User: The target is the bacterial large ribosomal subunit protein uL10.

Target sequence: MSKLVKQMQMEALRRTFTGVQDLILLNIQRLDARTTTQVRLDLRKKNIRLHMVKNTLASRVFKELGLEVPERCWQGPTIVAWGSTGIAQLAREIENWAERIRSEKPQVVFEPKVAIVEKRSVSFEEAKRFPTREEALGRVVGMILAAASNLVAQLQAPASRLAGQIKARAETHPPSSPA

Starting minibinder: SREEMEAELRSMLRELAALRRDPDASDEARDRQVRRIIDFLERHGPPDSGQSFAAFARDAEALVEEELQ

Here is the predicted structure of the unmutated complex.
Amino acid sequence: MSKLVKQMQMEALRRTFTGVQDLILLNIQRLDARTTTQVRLDLRKKNIRLHMVKNTLASRVFKELGLEVPERCWQGPTIVAWGSTGIAQLAREIENWAERIRSEKPQVVFEPKVAIVEKRSVSFEEAKRFPTREEALGRVVGMILAAASNLVAQLQAPASRLAGQIKARAETHPPSSPA
Amino acid sequence: SREEMEAELRSMLRELAALRRDPDASDEARDRQVRRIIDFLERHGPPDSGQSFAAFARDAEALVEEELQ
């Protein structure tokens, strides 16, 4: 590969991944074109992108960007999955496709190598266990409501729903305020 | 910054704790402060779910225990 082409490809990688802190590295092999299109379309609806990278170029660019990737992960084909969703949903969507492909197409390799969370590497299994934003907020709000009042029955709803329910009650059932 | 957000959250929790201890405070005043804290967390928490958001939530839980226990 010419020096100029290599430089252009590395600059494209910098443009693509500058500002990205959460992603998953995948090993995908022997996946047929029809299924590849289905995977890409489904994930794109969920704001997840897939991009094949050259290991030697990507390892250098990711190091420049501060993305910690274990050196062993730059072996074999590498596809990067990332998007505007959080790492929890990203990992869960990748696992859904991995399970489906493993059961339907045993000759295909569709395997996570590692997850990157806030620029640091974690195992893919650990990434799947992270809470979503909504799940984490619900826990904090639940603790606040339990500590602040005896309205424990209202803690059965998710935090964002509970906040909406409080607003809805104020709007549809105004406080007893005689005219 | 995260430290500024934690300071503001602590201040809001202290106001809630004061309302909780005040026998003259109304339930409406307490509910209003709870809604302020929820709105703050929704606006100013990290935008993604991940280790940073999980850490923020864990720190917020600790602040709740510290200020409301």
């Amino acid at each position: 590969m010419s020096k100029l082409v290599k430089q252009m490809q590395m600059e494209a990688l910098r443009r693509t991944f500058t500002g990205v802190q959460d992603l998953i590295l995948l090993n995908i092999q022997r996946l047929d074109a029809r299924t590849t299109t289905q995977v890409r379309l489904d994930l794109r609806k969920k704001n997840i992108r897939l991009h094949m990278v050259k290991n030697t170029l990507a390892s250098r660019v990711f190091k420049e960007l501060g993305l910690e990737v274990p050196e062993r992960c730059w072996q074999g084909p590498t596809i990067v999955a990332w998007g505007s969703t959080g790492i929890a949903q990203l990992a869960r969507e990748i696992e859904n496709w991995a399970e489906r492909i493993r059961s339907e197409k045993p000759q295909v390799v569709f395997e996570p190598k590692v997850a990157i969370v806030e620029k640091r590497s974690v195992s893919f299994e650990e990434a799947k266990r992270f809470p979503t934003r909504e799940e984490a907020l619900g826990r904090v709000v639940g603790m606040i409501l339990a500590a602040a009042s005896n309205l424990v029955a209202q803690l059965q709803a998710p935090a964002s729903r509970l906040a909406g329910q409080i607003k809805a009650r104020a709007e549809t059932h105004p406080p007893s305020s005689p005219a | 910054s995260r430290e500024e957000m934690e300071a503001e959250l602590r201040s809001m929790l202290r106001e809630l704790a004061a309302l909780r201890r005040d026998p003259d405070a109304s339930d409406e005043a307490r509910d209003r402060q709870v809604r302020r804290i929820i709105d703050f967390l929704e606006r100013h928490g990290p935008p993604d779910s991940g280790q940073s958001f999980a850490a923020f939530a864990r720190d917020a839980e600790a602040l709740v225990e510290e200020e409301l226990q």

Expert: Every structure and binding outcome here comes from computation, with none of it measured.

User: How would F53Y change the binder's engagement with the target?

Expert: It leaves predicted engagement about unchanged. In the binder's third helix, Phe53 rests against target Arg133, Ala136 and Leu137, whereas tyrosine, with its added hydroxyl, keeps only Arg133. Binder Pro46 loses its backbone hydrogen bond to that arginine, and binder Asp31 gains a salt bridge to target Arg169, perhaps compensating. The starting design remains the parent.

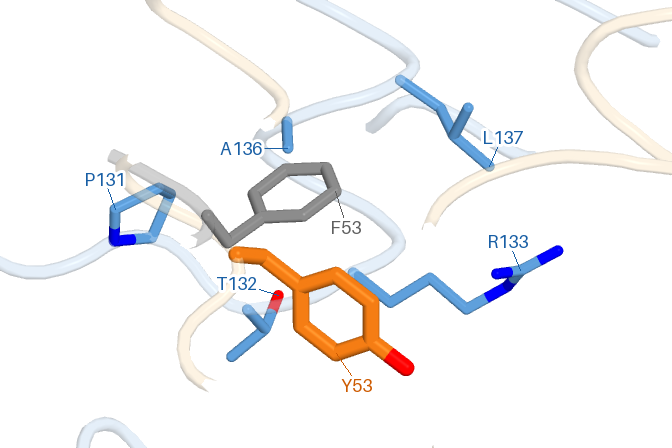
F53Y near target Arg133, Ala136 and Leu137, with the old side chain gray, the new one orange and target residues blue. Each close-up shows one of several predicted models, with close polar atoms joined by dashes; the text goes by what most predictions agree on, which may be fewer bonds.

User: In which direction does P47K push binding?

Expert: Nowhere; predicted binding stays put. Both proline and lysine at this binder loop position only graze target Arg133, which may be why the added charge matters little. Binder Ser49 slips off target Thr132 at no evident cost. The parent stays.

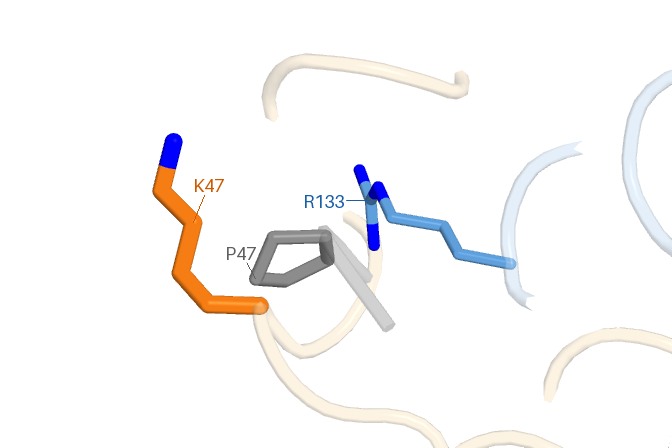
P47K beside target Arg133.

User: Should I prioritize I38V, G50S, F53E and E65D together when choosing which binders to make?

Expert: No, deprioritize them; predicted binding falls, and the variant has no reliable placement on the target. In the parent, Ile38 touches target Val141, Phe53 lies against target Arg133, Ala136 and Leu137, and Glu65 meets target Met143, while Gly50 makes only glancing contact. Shortening two side chains and swapping an aromatic ring for a charge could all erode packing, but no single mutation can be blamed.

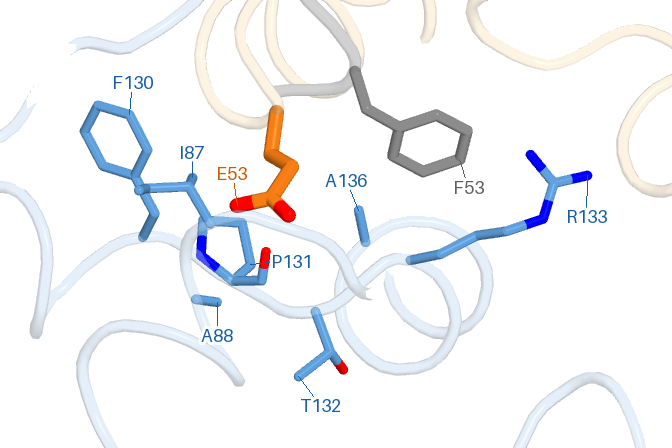
F53E near target Pro131, Arg133 and Ala136, with the variant overlaid on the parent's pose.

User: Tell me whether A54G leaves the binder binding the target better or worse than the parent.

Expert: Neither; predicted binding looks about equal. The methyl group of Ala54, in the binder's third helix, sits against target Pro131, which glycine hardly reaches. That small contact appears to contribute little. The parent keeps alanine.

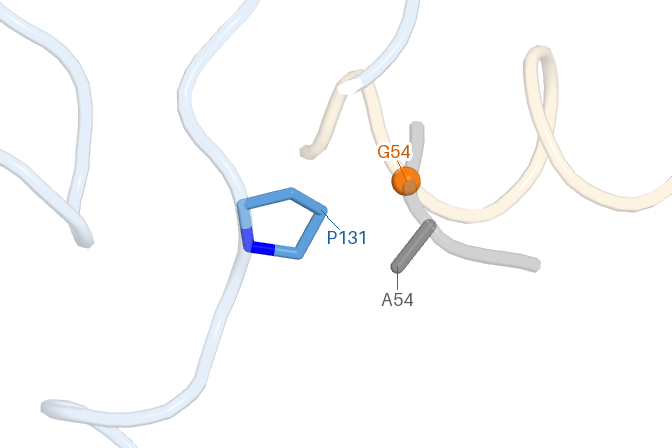
A54G beside target Pro131.

User: How does E61I look for binding?

Expert: Poor; predicted binding deteriorates, with no dependable bound structure. Glu61, in the binder's third helix, forms a salt bridge with target Arg139 while lying against target Val140 and Met143. Isoleucine could offer nonpolar contact but cannot pair with arginine, so the lost charge is a plausible cause. Glu61 stays.

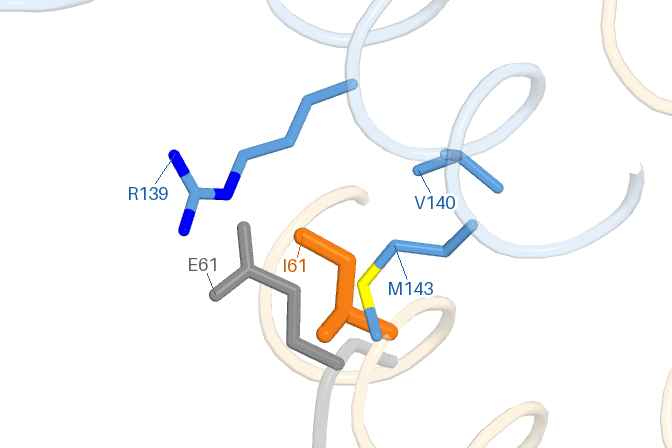
E61I near target Arg139, Val140 and Met143.

User: How would V34Y, I37Q, E42A and G45A together change engagement?

Expert: They are predicted to weaken it, leaving the binding position uncertain. In the parent's second helix, Val34 and Ile37 skim the nonpolar surface around target Ile144. Binder Glu42 hydrogen-bonds through its backbone to target Arg133, which binder Gly45 just brushes. A bulky tyrosine or polar glutamine might suit the nonpolar surface badly, though the effects cannot be separated. None is kept.

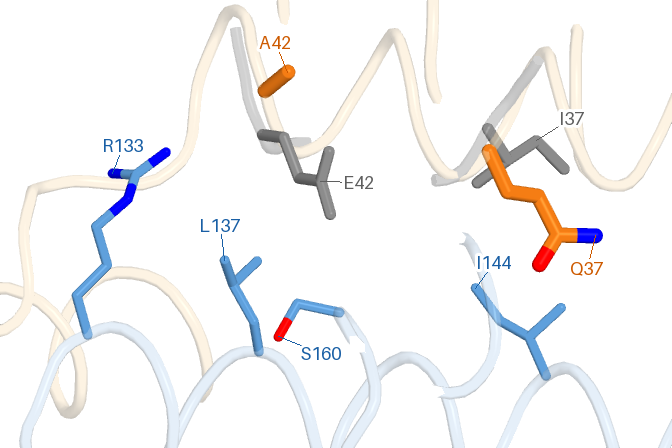
E42A and I37Q near target Arg133, Leu137 and Ile144, with the variant overlaid on the parent's pose.

User: In which direction does Q51I push binding?

Expert: Upward, in the prediction. Gln51, in the loop before the binder's third helix, lies against target Val117 and Phe130. Isoleucine keeps both contacts and adds a backbone hydrogen bond to target Glu118. A branched hydrocarbon probably suits these nonpolar neighbors better than an amide does, and may settle the loop against the target's strand. The gain comes despite lost packing at binder Ala57 and Glu65. This variant becomes the parent.

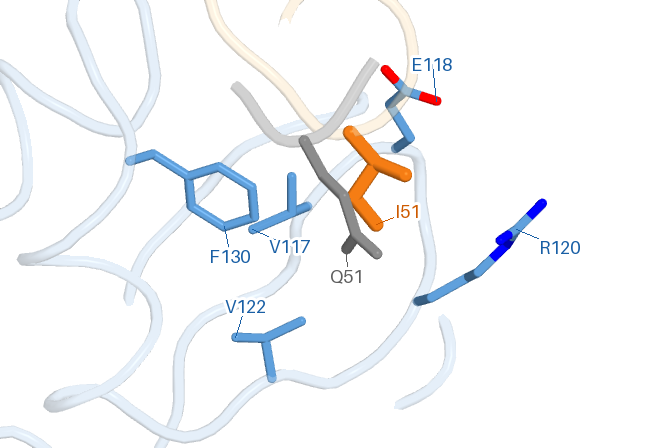
Q51I near target Val117, Glu118 and Phe130.

User: Should I prioritize R35K?

Expert: No particular reason; predicted binding is essentially unchanged. Neither arginine nor lysine at this spot in the binder's second helix holds a lasting contact with the target, and the charge is the same. Arg35 stays.

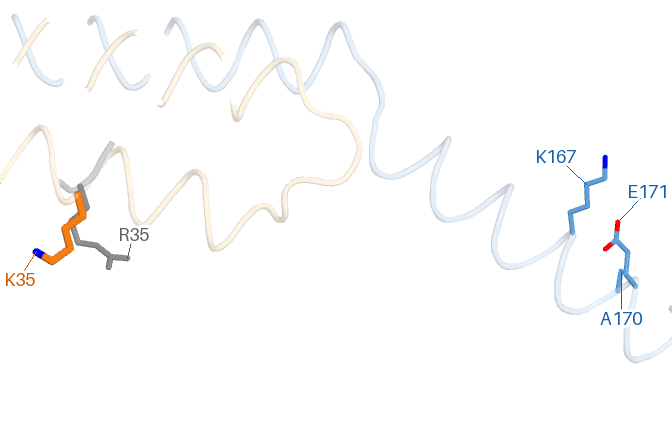
R35K with target Lys167, Ala170 and Glu171.

User: Tell me whether R20M, I38L, L41P and I51V together leave binding better or worse than the parent's.

Expert: Much worse, by prediction, and no trustworthy complex emerges. The parent's Arg20 hydrogen-bonds to the backbone of target Ala147, which methionine's side chain cannot do. Its Ile38 and Leu41 cover target Val141 and Val140, and its Ile51 covers target Val117 and Phe130. Proline at 41 could disrupt the binder's second helix, but it is not tested alone. The parent stays.

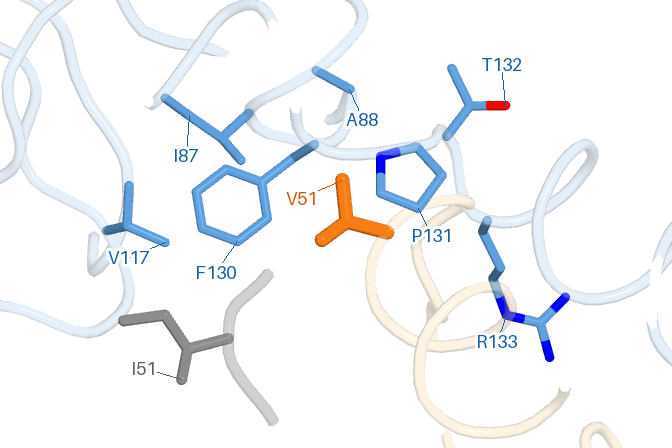
I51V near target Val117 and Phe130, with the variant overlaid on the parent's pose.

User: How does the combination of V34A, I38T, F53Y and A54I look for binding?

Expert: Very promising: predicted binding improves greatly, and the binder shifts on the target. Ala34 largely gives up valine's contact with target Ile144, while Thr38 reaches target Ile144 and Leu145 as well as Val141. Binder Tyr53 leaves target Leu137, keeps Arg133 and Ala136, and adds Thr132 and Pro131, hydrogen-bonding to the proline's backbone. Binder Ile54 covers target Pro131 in addition to Phe130.

Elsewhere, binder Arg30 bonds to the backbone of target Ala148, the backbone of binder Gly50 bonds to target Asp22, and binder Asp48 settles against target Arg133. F53Y alone was neutral in the starting design, so the mutations may work together, and none can take sole credit. All four enter the new parent.

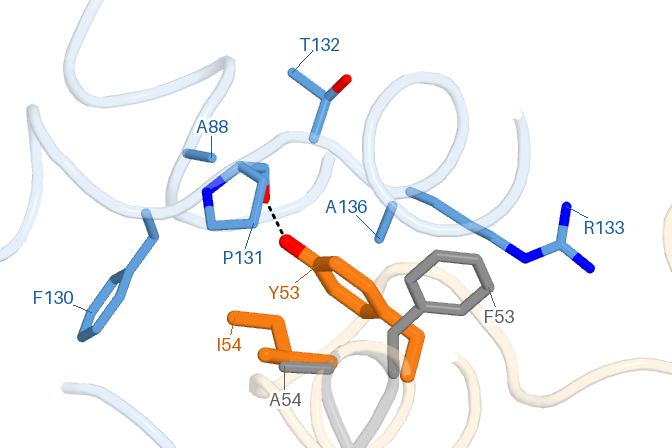
F53Y and A54I near target Phe130, Pro131 and Arg133, with the old binder overlaid on the new pose.

User: How would G45A change engagement?

Expert: It strengthens predicted engagement. Gly45, just after the binder's second helix, scarcely meets target Arg133. Alanine hydrogen-bonds to it through the backbone and rests against target Leu137, while binder Glu42 gains a salt bridge to Arg133. The methyl group probably fills a small gap and steadies the loop. This mutation was also in an earlier losing group, which shows how little a group reveals about each member. It joins the parent.

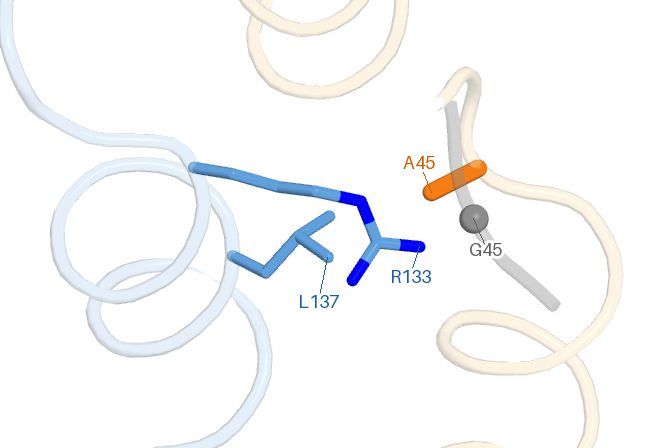
G45A beside target Arg133 and Leu137.

User: In which direction does P46S push binding?

Expert: Sharply downward, in the prediction. The backbone of binder Pro46 hydrogen-bonds to target Arg133, whereas serine holds no lasting contact. Binder Glu42 and Asp48 also lose their hold on that arginine, and new bonds to target Glu118 do not make up for it. Proline's rigid ring likely shapes the whole loop around Arg133. Pro46 stays.

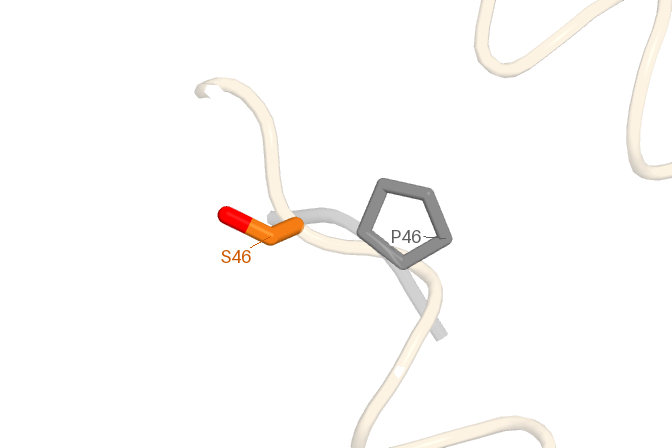
P46S, with no target residue near enough to be drawn.

User: Should I prioritize T38I?

Expert: No particular reason; predicted binding is about the same. Restoring isoleucine in the binder's second helix keeps the contacts with target Val141, Ile144 and Leu145. Either branched side chain seems to fit, which suggests the earlier large gain does not depend on threonine. The parent keeps Thr38.

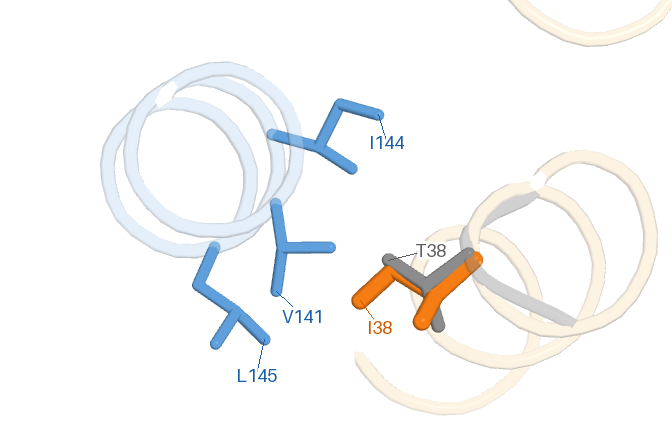
T38I near target Val141, Ile144 and Leu145, with the old binder overlaid on the new pose.

User: Tell me whether F56M leaves binding better or worse than the parent's.

Expert: Worse, as modelled. Phe56, in the binder's third helix, presses against target Leu137, and methionine makes only faint contact there. Both are nonpolar, so the ring's breadth and rigidity are probably what count. Phe56 stays.

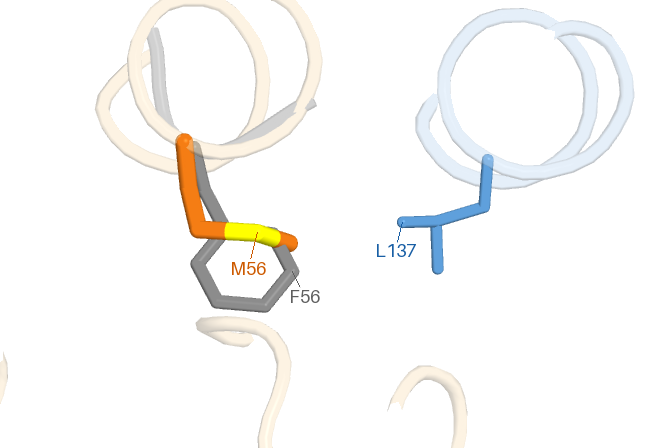
F56M beside target Leu137, with the old binder overlaid on the new pose.

User: How does E42D look for binding?

Expert: Unremarkable, with predicted binding unchanged. Near the end of the binder's second helix, the shorter aspartate preserves both the backbone hydrogen bond and the salt bridge to target Arg133. Binder Asp48 adds a contact with target Gly86, to no clear benefit. Glu42 stays.

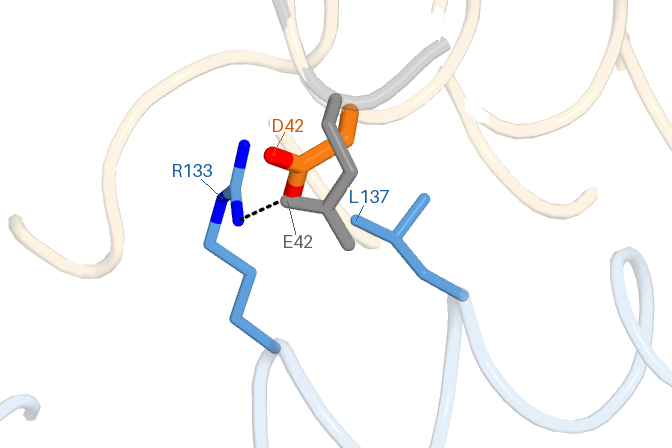
E42D near target Arg133 and Leu137.

User: How would R30A, I37L, P46E and I54V together change engagement?

Expert: They weaken predicted engagement greatly, and the binder moves. Ala30 loses arginine's hydrogen bond to the backbone of target Ala148. Glu46 loses proline's backbone bond to target Arg133, which also sheds its salt bridge with binder Glu42 and its contact with binder Asp48. Binder Leu37 still touches target Ile144, and binder Val54 still touches target Phe130 and Pro131. The resemblance to P46S makes the missing proline a suspect, though the other mutations may contribute. None is kept.

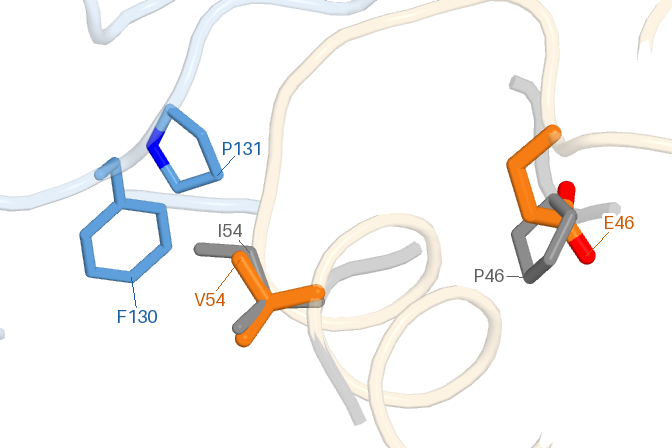
I54V and P46E, with target Phe130 and Pro131.

User: In which direction does A45D push binding?

Expert: Steeply downward, according to the prediction. Binder Asp45 forms a salt bridge with target Arg133 and still touches target Leu137, but alanine's backbone hydrogen bond disappears. So do the contacts of binder Glu42 and Asp48 with Arg133. The new charge pair seems to displace a better arrangement, and it puts a carboxylate beside a nonpolar leucine. Ala45 stays.

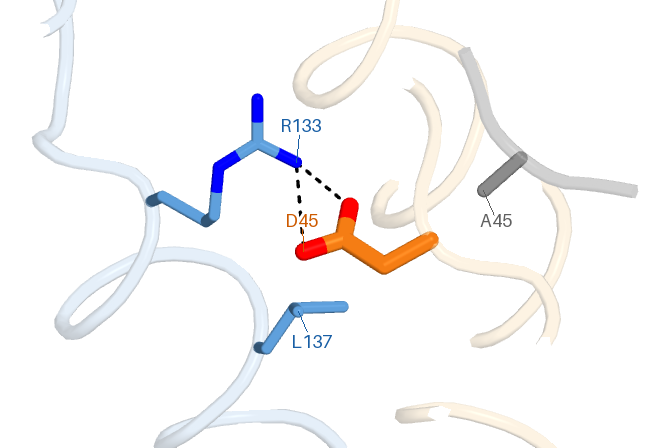
A45D beside target Arg133 and Leu137.

User: Should I prioritize E42W?

Expert: No particular reason; predicted binding holds about level. Binder Trp42 gives up the salt bridge to target Arg133 but keeps the backbone hydrogen bond, and its ring lies against target Glu134, Leu137 and Val141. Packing may replace the charge pair, or the backbone bond shared by glutamate, aspartate and tryptophan may matter more than either. The parent stays.

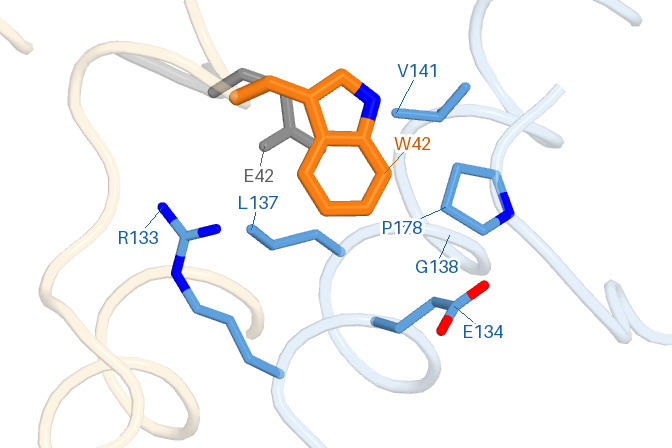
E42W near target Arg133, Glu134, Leu137 and Val141.

User: Which design is best overall?

Expert: The one carrying V34A, I38T, G45A, Q51I, F53Y and A54I. It is predicted to bind far better than the starting design, with a confidently modelled interface.

Final sequence: SREEMEAELRSMLRELAALRRDPDASDEARDRQARRITDFLERHAPPDSGISYIAFARDAEALVEEELQ

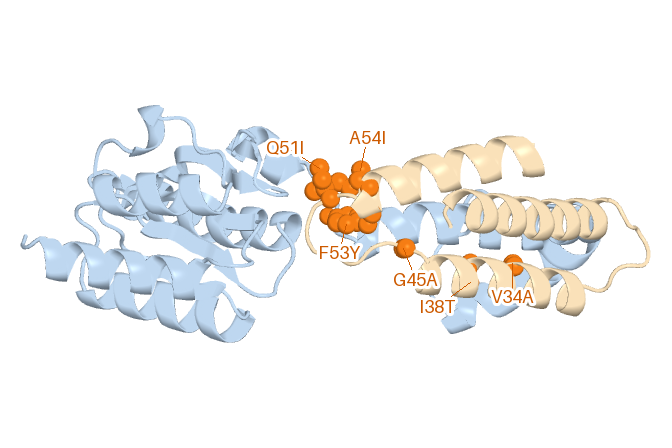
The final complex, with the target pale blue, the binder pale orange and side chains that differ from the start as orange spheres.

User: What does this target want from a binder?

Expert: The predictions favor a well-shaped loop around target Arg133, with a small nonpolar alanine at binder position 45 and proline at 46, both bonding through the backbone. Binder position 42 supplies another backbone bond and accepts glutamate, aspartate or tryptophan.

They also favor nonpolar cover on either side. Binder Ile51 suits target Val117 and Phe130, and binder Phe56 suits target Leu137. Binder Tyr53 and Ile54 fit around target Pro131, although their benefit appears only in combination with other mutations. Along the target's helix, binder Ile37, Leu41, Val64 and either threonine or isoleucine at 38 cover the surface from Val140 to Leu145.

Polar anchors complete the modelled interface. Binder Glu61 pairs with target Arg139, and binder Arg20 and Arg30 reach the backbone of target Ala147 and Ala148, though neither arginine is tested alone.

The predictions argue against replacing binder Pro46, putting aspartate at 45, trading the ring at 56 for methionine, or exchanging the acid at 61 for isoleucine. A new salt bridge is a poor trade if it costs the surrounding contacts.